Mutating a nanobody against a RelE/ParE family toxin

A tryptophan sat near the middle of the site, on a short strand beside helices bearing hydrophobic and acidic side chains. The target was a bacterial RelE/ParE family toxin from a type II toxin-antitoxin system, and the binder was a nanobody.

Target sequence: MQIRWLPSAAEDLEGIHEYLSSNHPNYAARTIRAIYEAVQGLRRFPYRGRPTSEPGVRVMQLPRSPYLIFYRLHEGAIEVLYIRHGAQDNPL

Starting nanobody: QVQLVESGGGLVQPGGRLRLSCAASGFTGRISLTQWYRQSPGTERELVAAILYVVDFTDYGDSVKGRFTISRDNAKTTVYLEMNSLKPEDTATYYCSASRRNTEYWGRGTQVTVSS

Predicted complex (target, then binder):
């Protein structure tokens, strides 16, 4: 199953990298890699994220990280939609 | 005016190699993502390769992994798809797309034909 990064998710990842590079530089590279690797893990476990209130959209939280990865399964691919900071706790 | 132009397609024998280019112009800011897609007649577009600019993370479709390499130049205005060990199944029109500010831009495509 392929992984497809939507423009919004790629821009979110870039914004997270910029923020962390300016404010927590020793943490930035590890965090971006952890997000990327968690997304790659969806190839093996595409239903790992829990459902959200948005139909078809799932959310996955990284261990030891505040980031939430929103994705969907669409046309045989895993589409990464956007990434949010976990301070937003919305029951799904 | 934002424009993407693919080049480098052509006719090649099985086992051959090609290098496709995707030249971007008119972008007023940072590109976040460039992707290569391919499409044969009667099929849906297939994602071939992607590069996330944030730390140059690359990813590939299962059918091309190990044979194709996506990269970008130091000026970050051109993205390449290096295609090795080409097979007849790689015959398709190849399109690049680039993303900025939640907008996805597409080129017109370049034809790759792998035939003996």

Every structure here was computed, and every verdict reflects a prediction, not a measured affinity. Residues are numbered sequentially along each chain, without an antibody numbering scheme.

In the starting model, the nanobody's CDR1 and CDR2 loops met at that tryptophan, target W5. CDR2 also covered the hydrophobic patch around target L13, I32 and Y36, while CDR3 lay along target P7, S8 and E11. Each candidate was made from the best design so far, called the template, and compared with it. All mutations were in the nanobody.

The first candidate, F57Y in CDR2, scored below the template. The phenylalanine had rested against target I32, R33 and Y36, and the tyrosine kept only R33 and Y36. Its added hydroxyl may have been awkward beside this largely nonpolar patch, and it formed no hydrogen bond to the target in return.

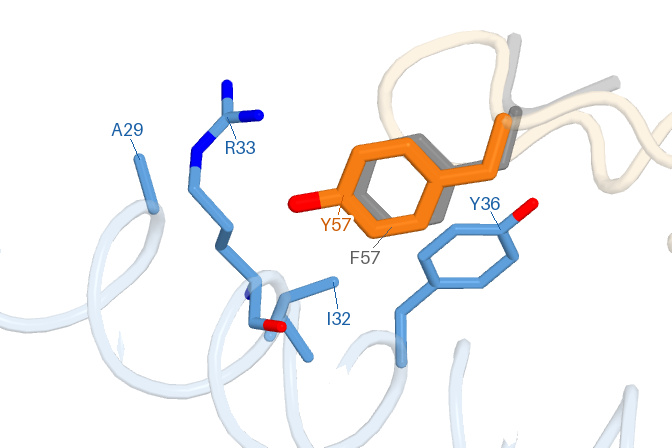
F57Y near target A29, I32, R33 and Y36, with the old side chain gray, the new one orange and the target's residues blue. The close-ups each come from a single predicted structure, whose polar contacts are dashed; the text goes by what most predictions agree on, which may be fewer bonds.

S32G/D59T was predicted to be harmful. In CDR1, S32 had touched target A10 and E11 and hydrogen-bonded to E14, whereas glycine only grazed A10. In CDR2, threonine gave up the salt bridge from D59 to target R43 and lay against Q2 in a shifted pose. Either loss could have mattered.

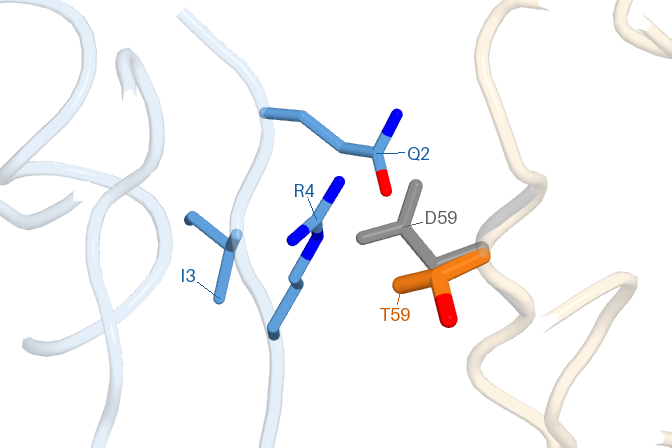
D59T near target Q2, I3 and R4, with the old binder laid onto the new pose.

L33H/L52F/V54T scored far below the template and could not be placed reliably. L33 in CDR1 and L52 in CDR2 had shared target W5 and A10, while V54 had covered L13, E14 and H17. Adding polarity at two of these positions and bulk at the third plausibly spoiled a close hydrophobic fit.

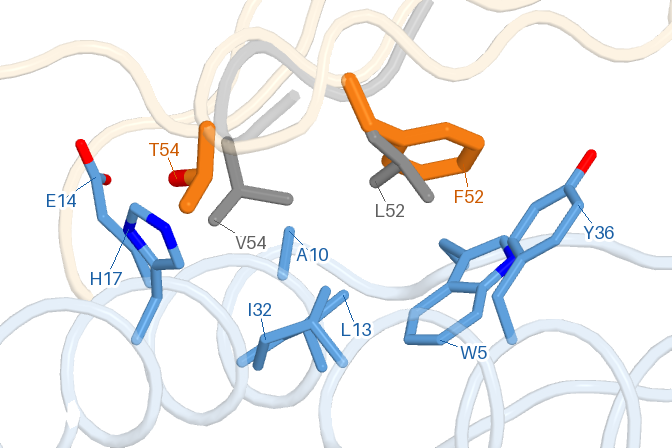
L52F and V54T, laid onto the earlier pose, near target W5, A10, L13, E14, H17, I32 and Y36.

The predicted effect of D59A/N102D was strongly negative, and the binding mode became uncertain. Alanine could not maintain the salt bridge to target R43. N102 in CDR3 had touched target S8 and made a backbone hydrogen bond to E11, so aspartate there may have been repelled by the acidic E11 and D12.

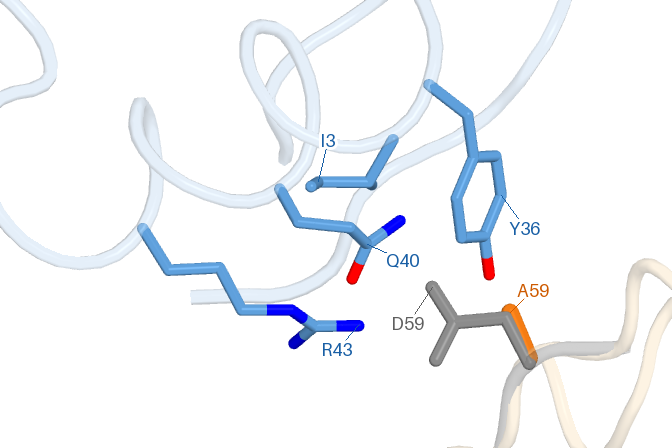
D59A, laid onto the earlier pose, near target I3, Y36, Q40 and R43.

With S99P/T103V in CDR3, the nanobody was predicted to bind much worse, and no dependable pose emerged. S99 had sat against target P7, while T103 had no consistent contact. Proline restricts the backbone and removes its amide hydrogen, which may have distorted the loop, although the valine could also have contributed.

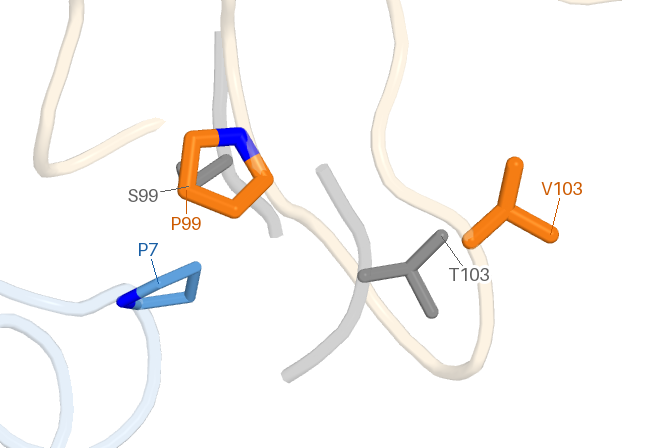
S99P and T103V, laid onto the earlier pose, near target P7.

L33V/T58I also fell far below the template, leaving the placement in doubt. Valine is shorter than leucine and might not have reached target W5 and A10. T58 in CDR2 had made a backbone hydrogen bond to target Y36, which isoleucine could in principle retain, so any harm from that mutation was probably indirect.

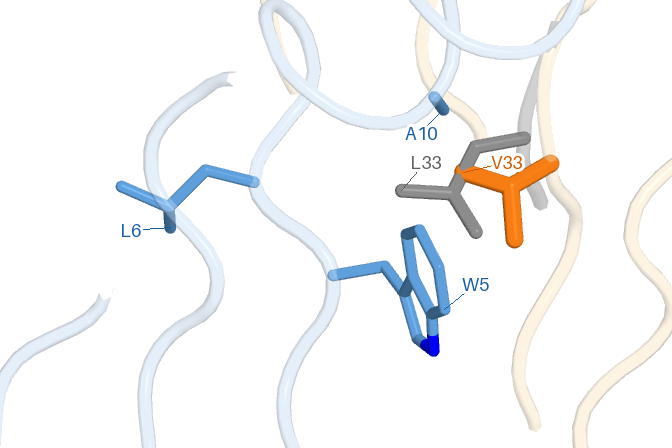
L33V near target W5, L6 and A10.

R30W/I31V in CDR1 was predicted to be very harmful and gave no trustworthy complex. R30 had formed salt bridges with target E14 and E18, and I31 had only skimmed E14. A bulky indole may have fitted poorly on this acidic surface, or the valine may have altered the loop's shape.

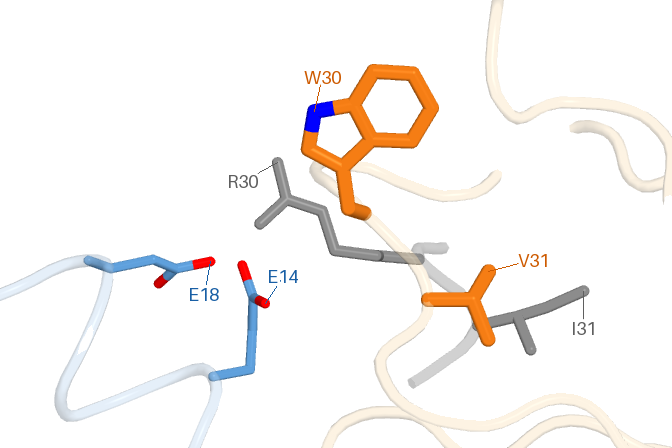
R30W and I31V near target E14 and E18.

S32A/F57H scored above the template. Alanine stayed against target A10 and E11 without the hydrogen bond to E14. Histidine left target I32 and R33, settled among I3, W5 and Y36, and hydrogen-bonded to Y36 and the backbone of I3. A ring that offers both packing and polar bonds may have suited this strand edge, though neither mutation was tested alone. Both were carried forward, and in the new template's model D59 paired with target R4.

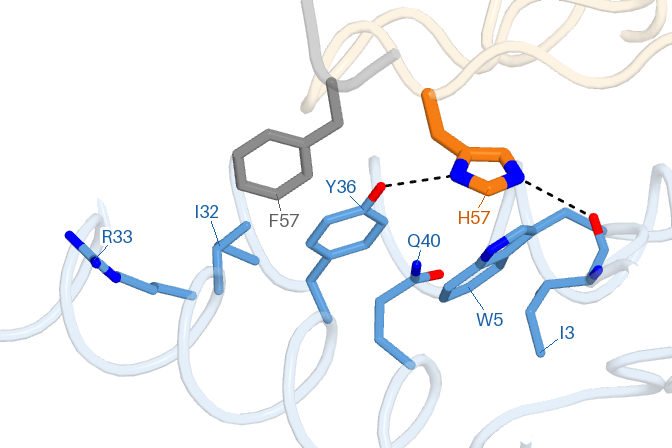
F57H near target I3, W5, I32, R33, Y36 and Q40.

V55P/N102E had a large negative predicted effect. In CDR2, proline kept the valine's contact with target Y36 and added I32, but the nearby H57 lost W5 and its bond to I3. Glutamate at 102 lost the backbone hydrogen bond to target E11. Like the earlier aspartate, it brought negative charge toward an acidic helix, a plausible liability in both candidates.

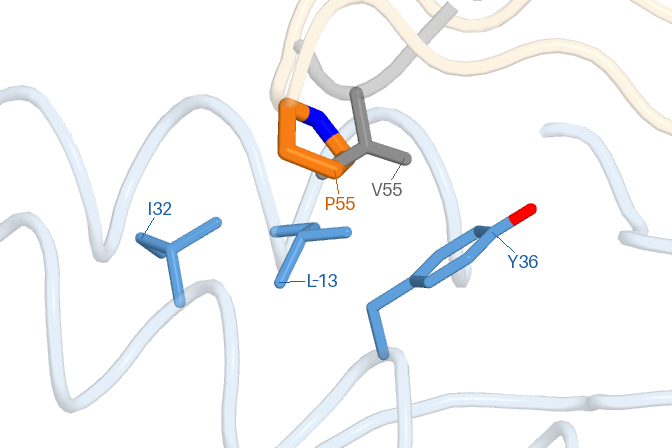
V55P near target L13, I32 and Y36.

Q35F/S99I scored far below the template, with no reliable placement. Q35 in CDR1 had brushed target P7, and S99 had rested against it. Two larger hydrophobic side chains may have overfilled the space around that rigid proline.

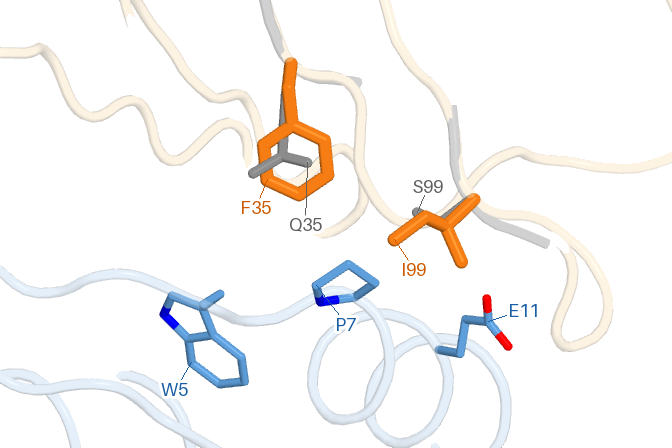
S99I and Q35F, laid onto the earlier pose, near target W5, P7 and E11.

R30T was predicted to be harmless, scoring about level with the template, and was not adopted. Threonine still touched target E14 but could not form the arginine's salt bridge. That ion pair evidently added little here, as often happens where water competes for the charges.

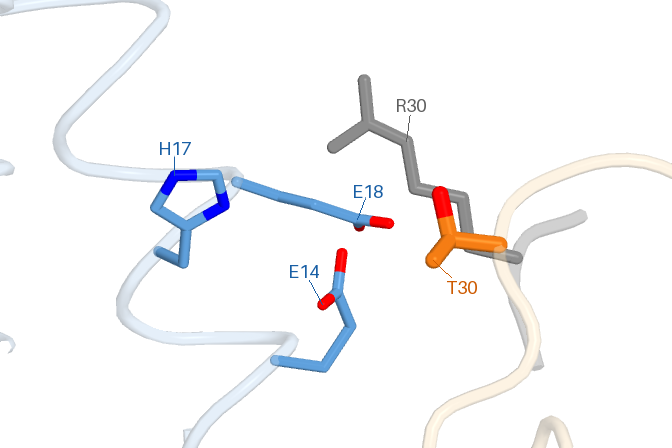
R30T near target E14, H17 and E18.

D59N/R101K likewise left the prediction essentially unchanged, and the template stayed. Asparagine remained against target R4 without the salt bridge. In CDR3, lysine preserved the backbone hydrogen bond from position 101 to target E11, an interaction that need not depend on the side chain.

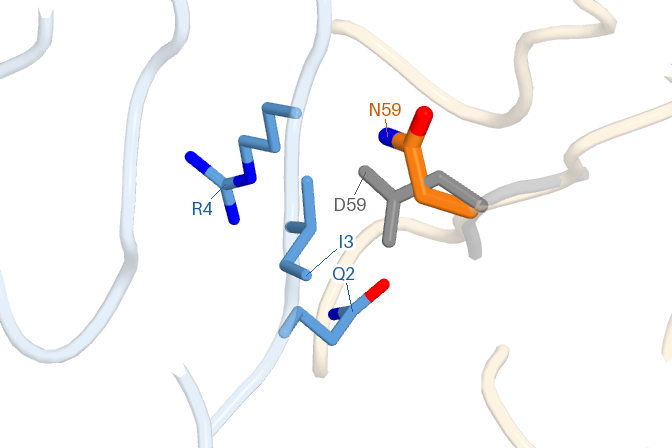
D59N near target Q2, I3 and R4.

For L33F/R101S, the predicted effect was negative. Phenylalanine added target W5 to the leucine's contacts with P7 and A10, and serine kept the backbone bond to E11. However, the nanobody's A32 lost target A10, and its Y60 lost a backbone bond to Q2. The larger ring may have displaced its neighbors, so an added contact did not guarantee a better fit.

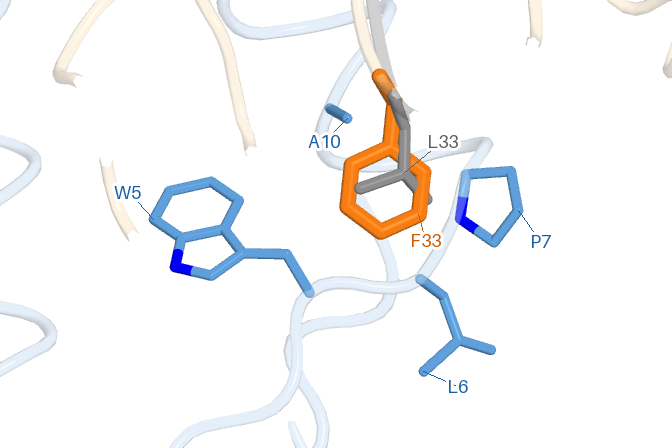
L33F near target W5, L6, P7 and A10.

N102R was predicted to bind better. Arginine retained the backbone hydrogen bond to target E11, lay along that residue, bonded to the backbone of S8 and formed a salt bridge with D12. As a lone mutation it earned the credit, probably because its long, positive side chain complemented the acidic helix. It joined S32A/F57H in the template.

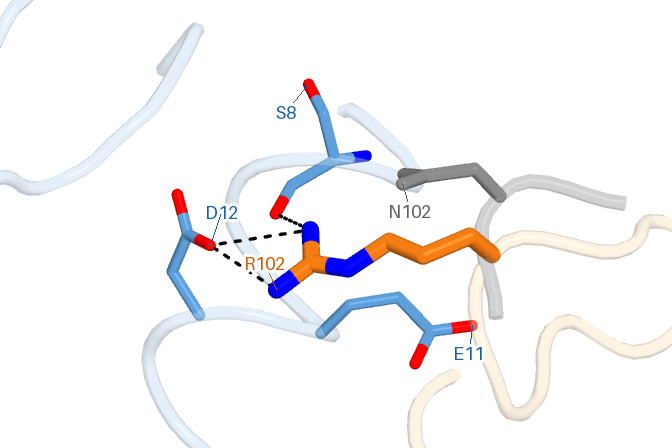
N102R near target S8, E11 and D12.

A32T scored below this template. Threonine touched the same target residues as alanine, A10, E11 and E14, but the nanobody's H57 lost its hold on I3 and W5. The branched side chain may have nudged the nanobody enough to disturb contacts in another loop.

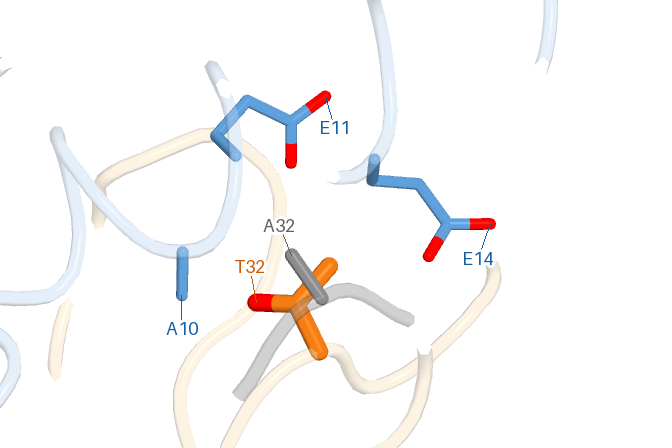
A32T near target A10, E11 and E14.

V54L/R102T was predicted to be roughly neutral and was not kept. Leucine stayed on target L13 and H17 and exchanged E14 for I32, while threonine lost all the arginine's steady contacts. Better hydrophobic packing at 54 might have offset the loss at 102, but the pair could not establish that.

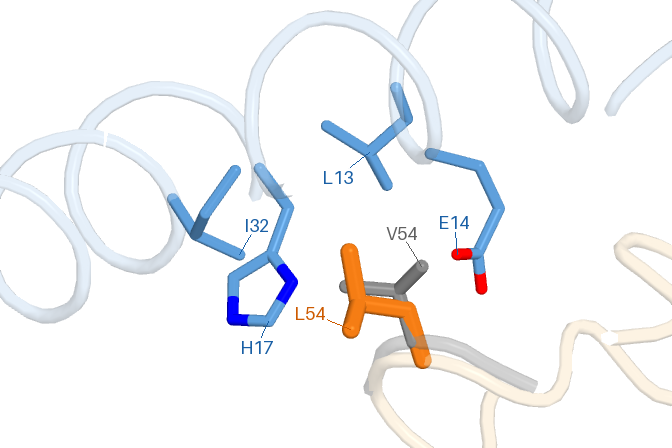
V54L near target L13, E14, H17 and I32.

Q35L/L52T was predicted to bind far worse. Leucine at 35 lost the glutamine's faint contact with target P7, and threonine at 52 kept W5 but no longer reached A10. New polar contacts between CDR3 and target E11 did not compensate. A shorter, more polar residue at 52 may have left the center of the interface underfilled.

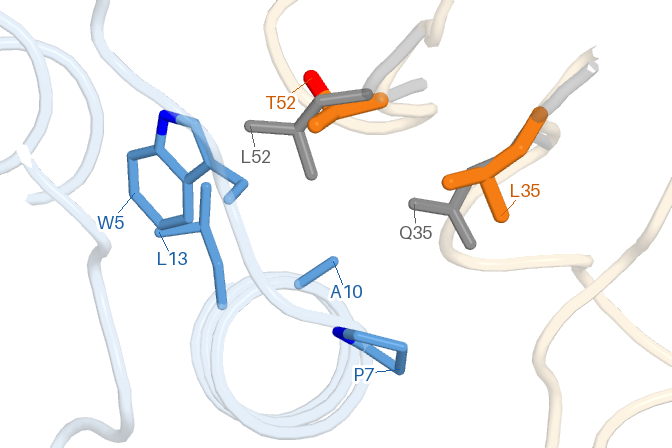
L52T and Q35L near target W5, P7, A10 and L13.

V55L/H57L/R101D had a positive predicted effect. The pose shifted, and L55 lay against target A29, I32 and R33, where valine had touched Y36. L57 covered Y36 but gave up the histidine's hydrogen bonds, while D101 kept the backbone bond to E11 despite its charge. The nanobody's L33 regained target W5, and D59 left R4. Broader hydrophobic coverage by CDR2 was a plausible cause, though no mutation was isolated. All three entered the template.

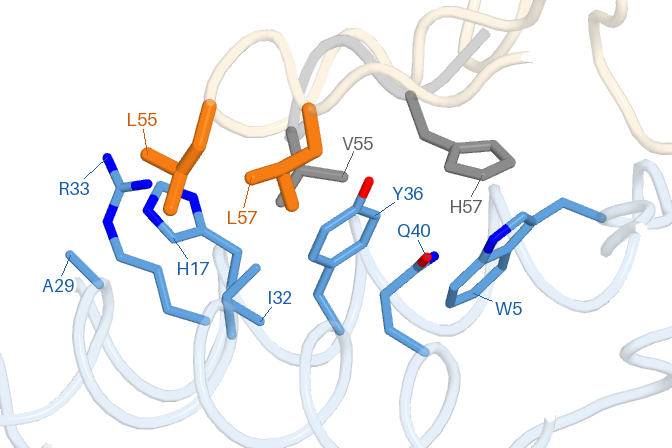
H57L and V55L near target W5, H17, A29, I32, R33, Y36 and Q40.

L55F/R102K scored below the template. Phenylalanine kept target A29 and I32 but traded R33 for H17, and the nanobody's L52 lost Y36. Lysine retained only the backbone bond to target E11, losing the arginine's S8 contacts and its salt bridges with E11 and D12. Positive charge alone thus did not reproduce arginine's network, although the ring at 55 may have shared the blame.

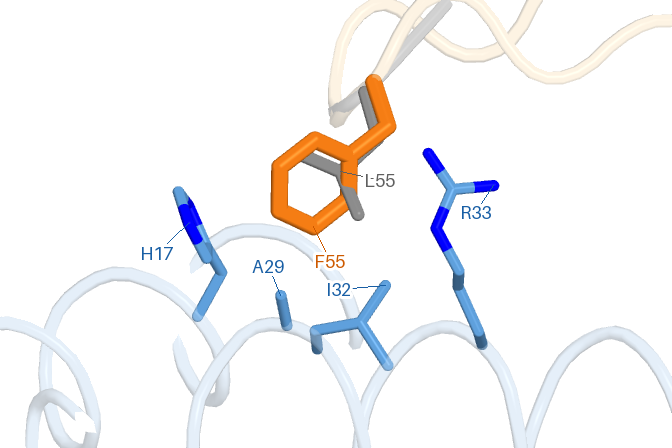
L55F near target H17, A29, I32 and R33.

The best design carried S32A/V55L/F57L/R101D/N102R. It scored far above the starting nanobody, and its interface was predicted with confidence.

Final nanobody: QVQLVESGGGLVQPGGRLRLSCAASGFTGRIALTQWYRQSPGTERELVAAILYVLDLTDYGDSVKGRFTISRDNAKTTVYLEMNSLKPEDTATYYCSASRDRTEYWGRGTQVTVSS

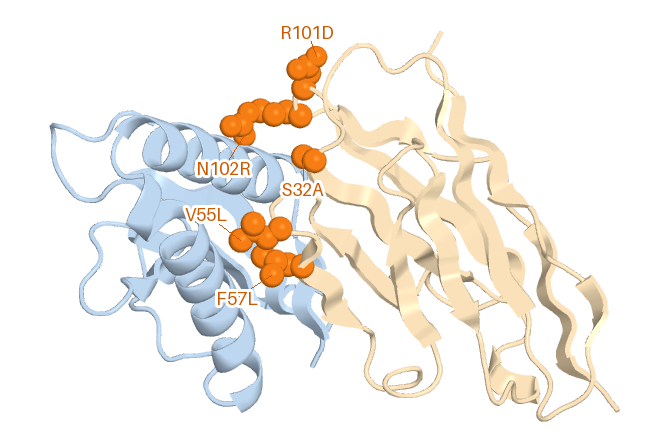
The final complex, with the target pale blue, the binder pale orange and side chains that differ from the start as orange spheres.

Overall, the predictions favored aliphatic side chains across the target's hydrophobic surface. The nanobody's L33 and L52 covered target W5 and A10, V54 and L55 covered the stretch including L13, H17, A29 and I32, and L57 met Y36. Every candidate that replaced L33 or L52 scored lower, though always with other mutations present. Small residues appeared to suit the tight spots, with alanine at 32 against target A10 and E11 and serine at 99 against P7.

Among polar contacts, the best support was for arginine at 102, facing target S8, E11 and D12. Position 101 bonded through its backbone and accepted varied side chains. R30 and D59 ended up paired with target E18 and R43, but their charges had seemed dispensable in an earlier template. The predictions argued against threonine at 32 and tyrosine at 57. Less certainly, because the mutations came in groups, they also disfavored acidic residues at 102, proline at 55 or 99, and added bulk around target P7.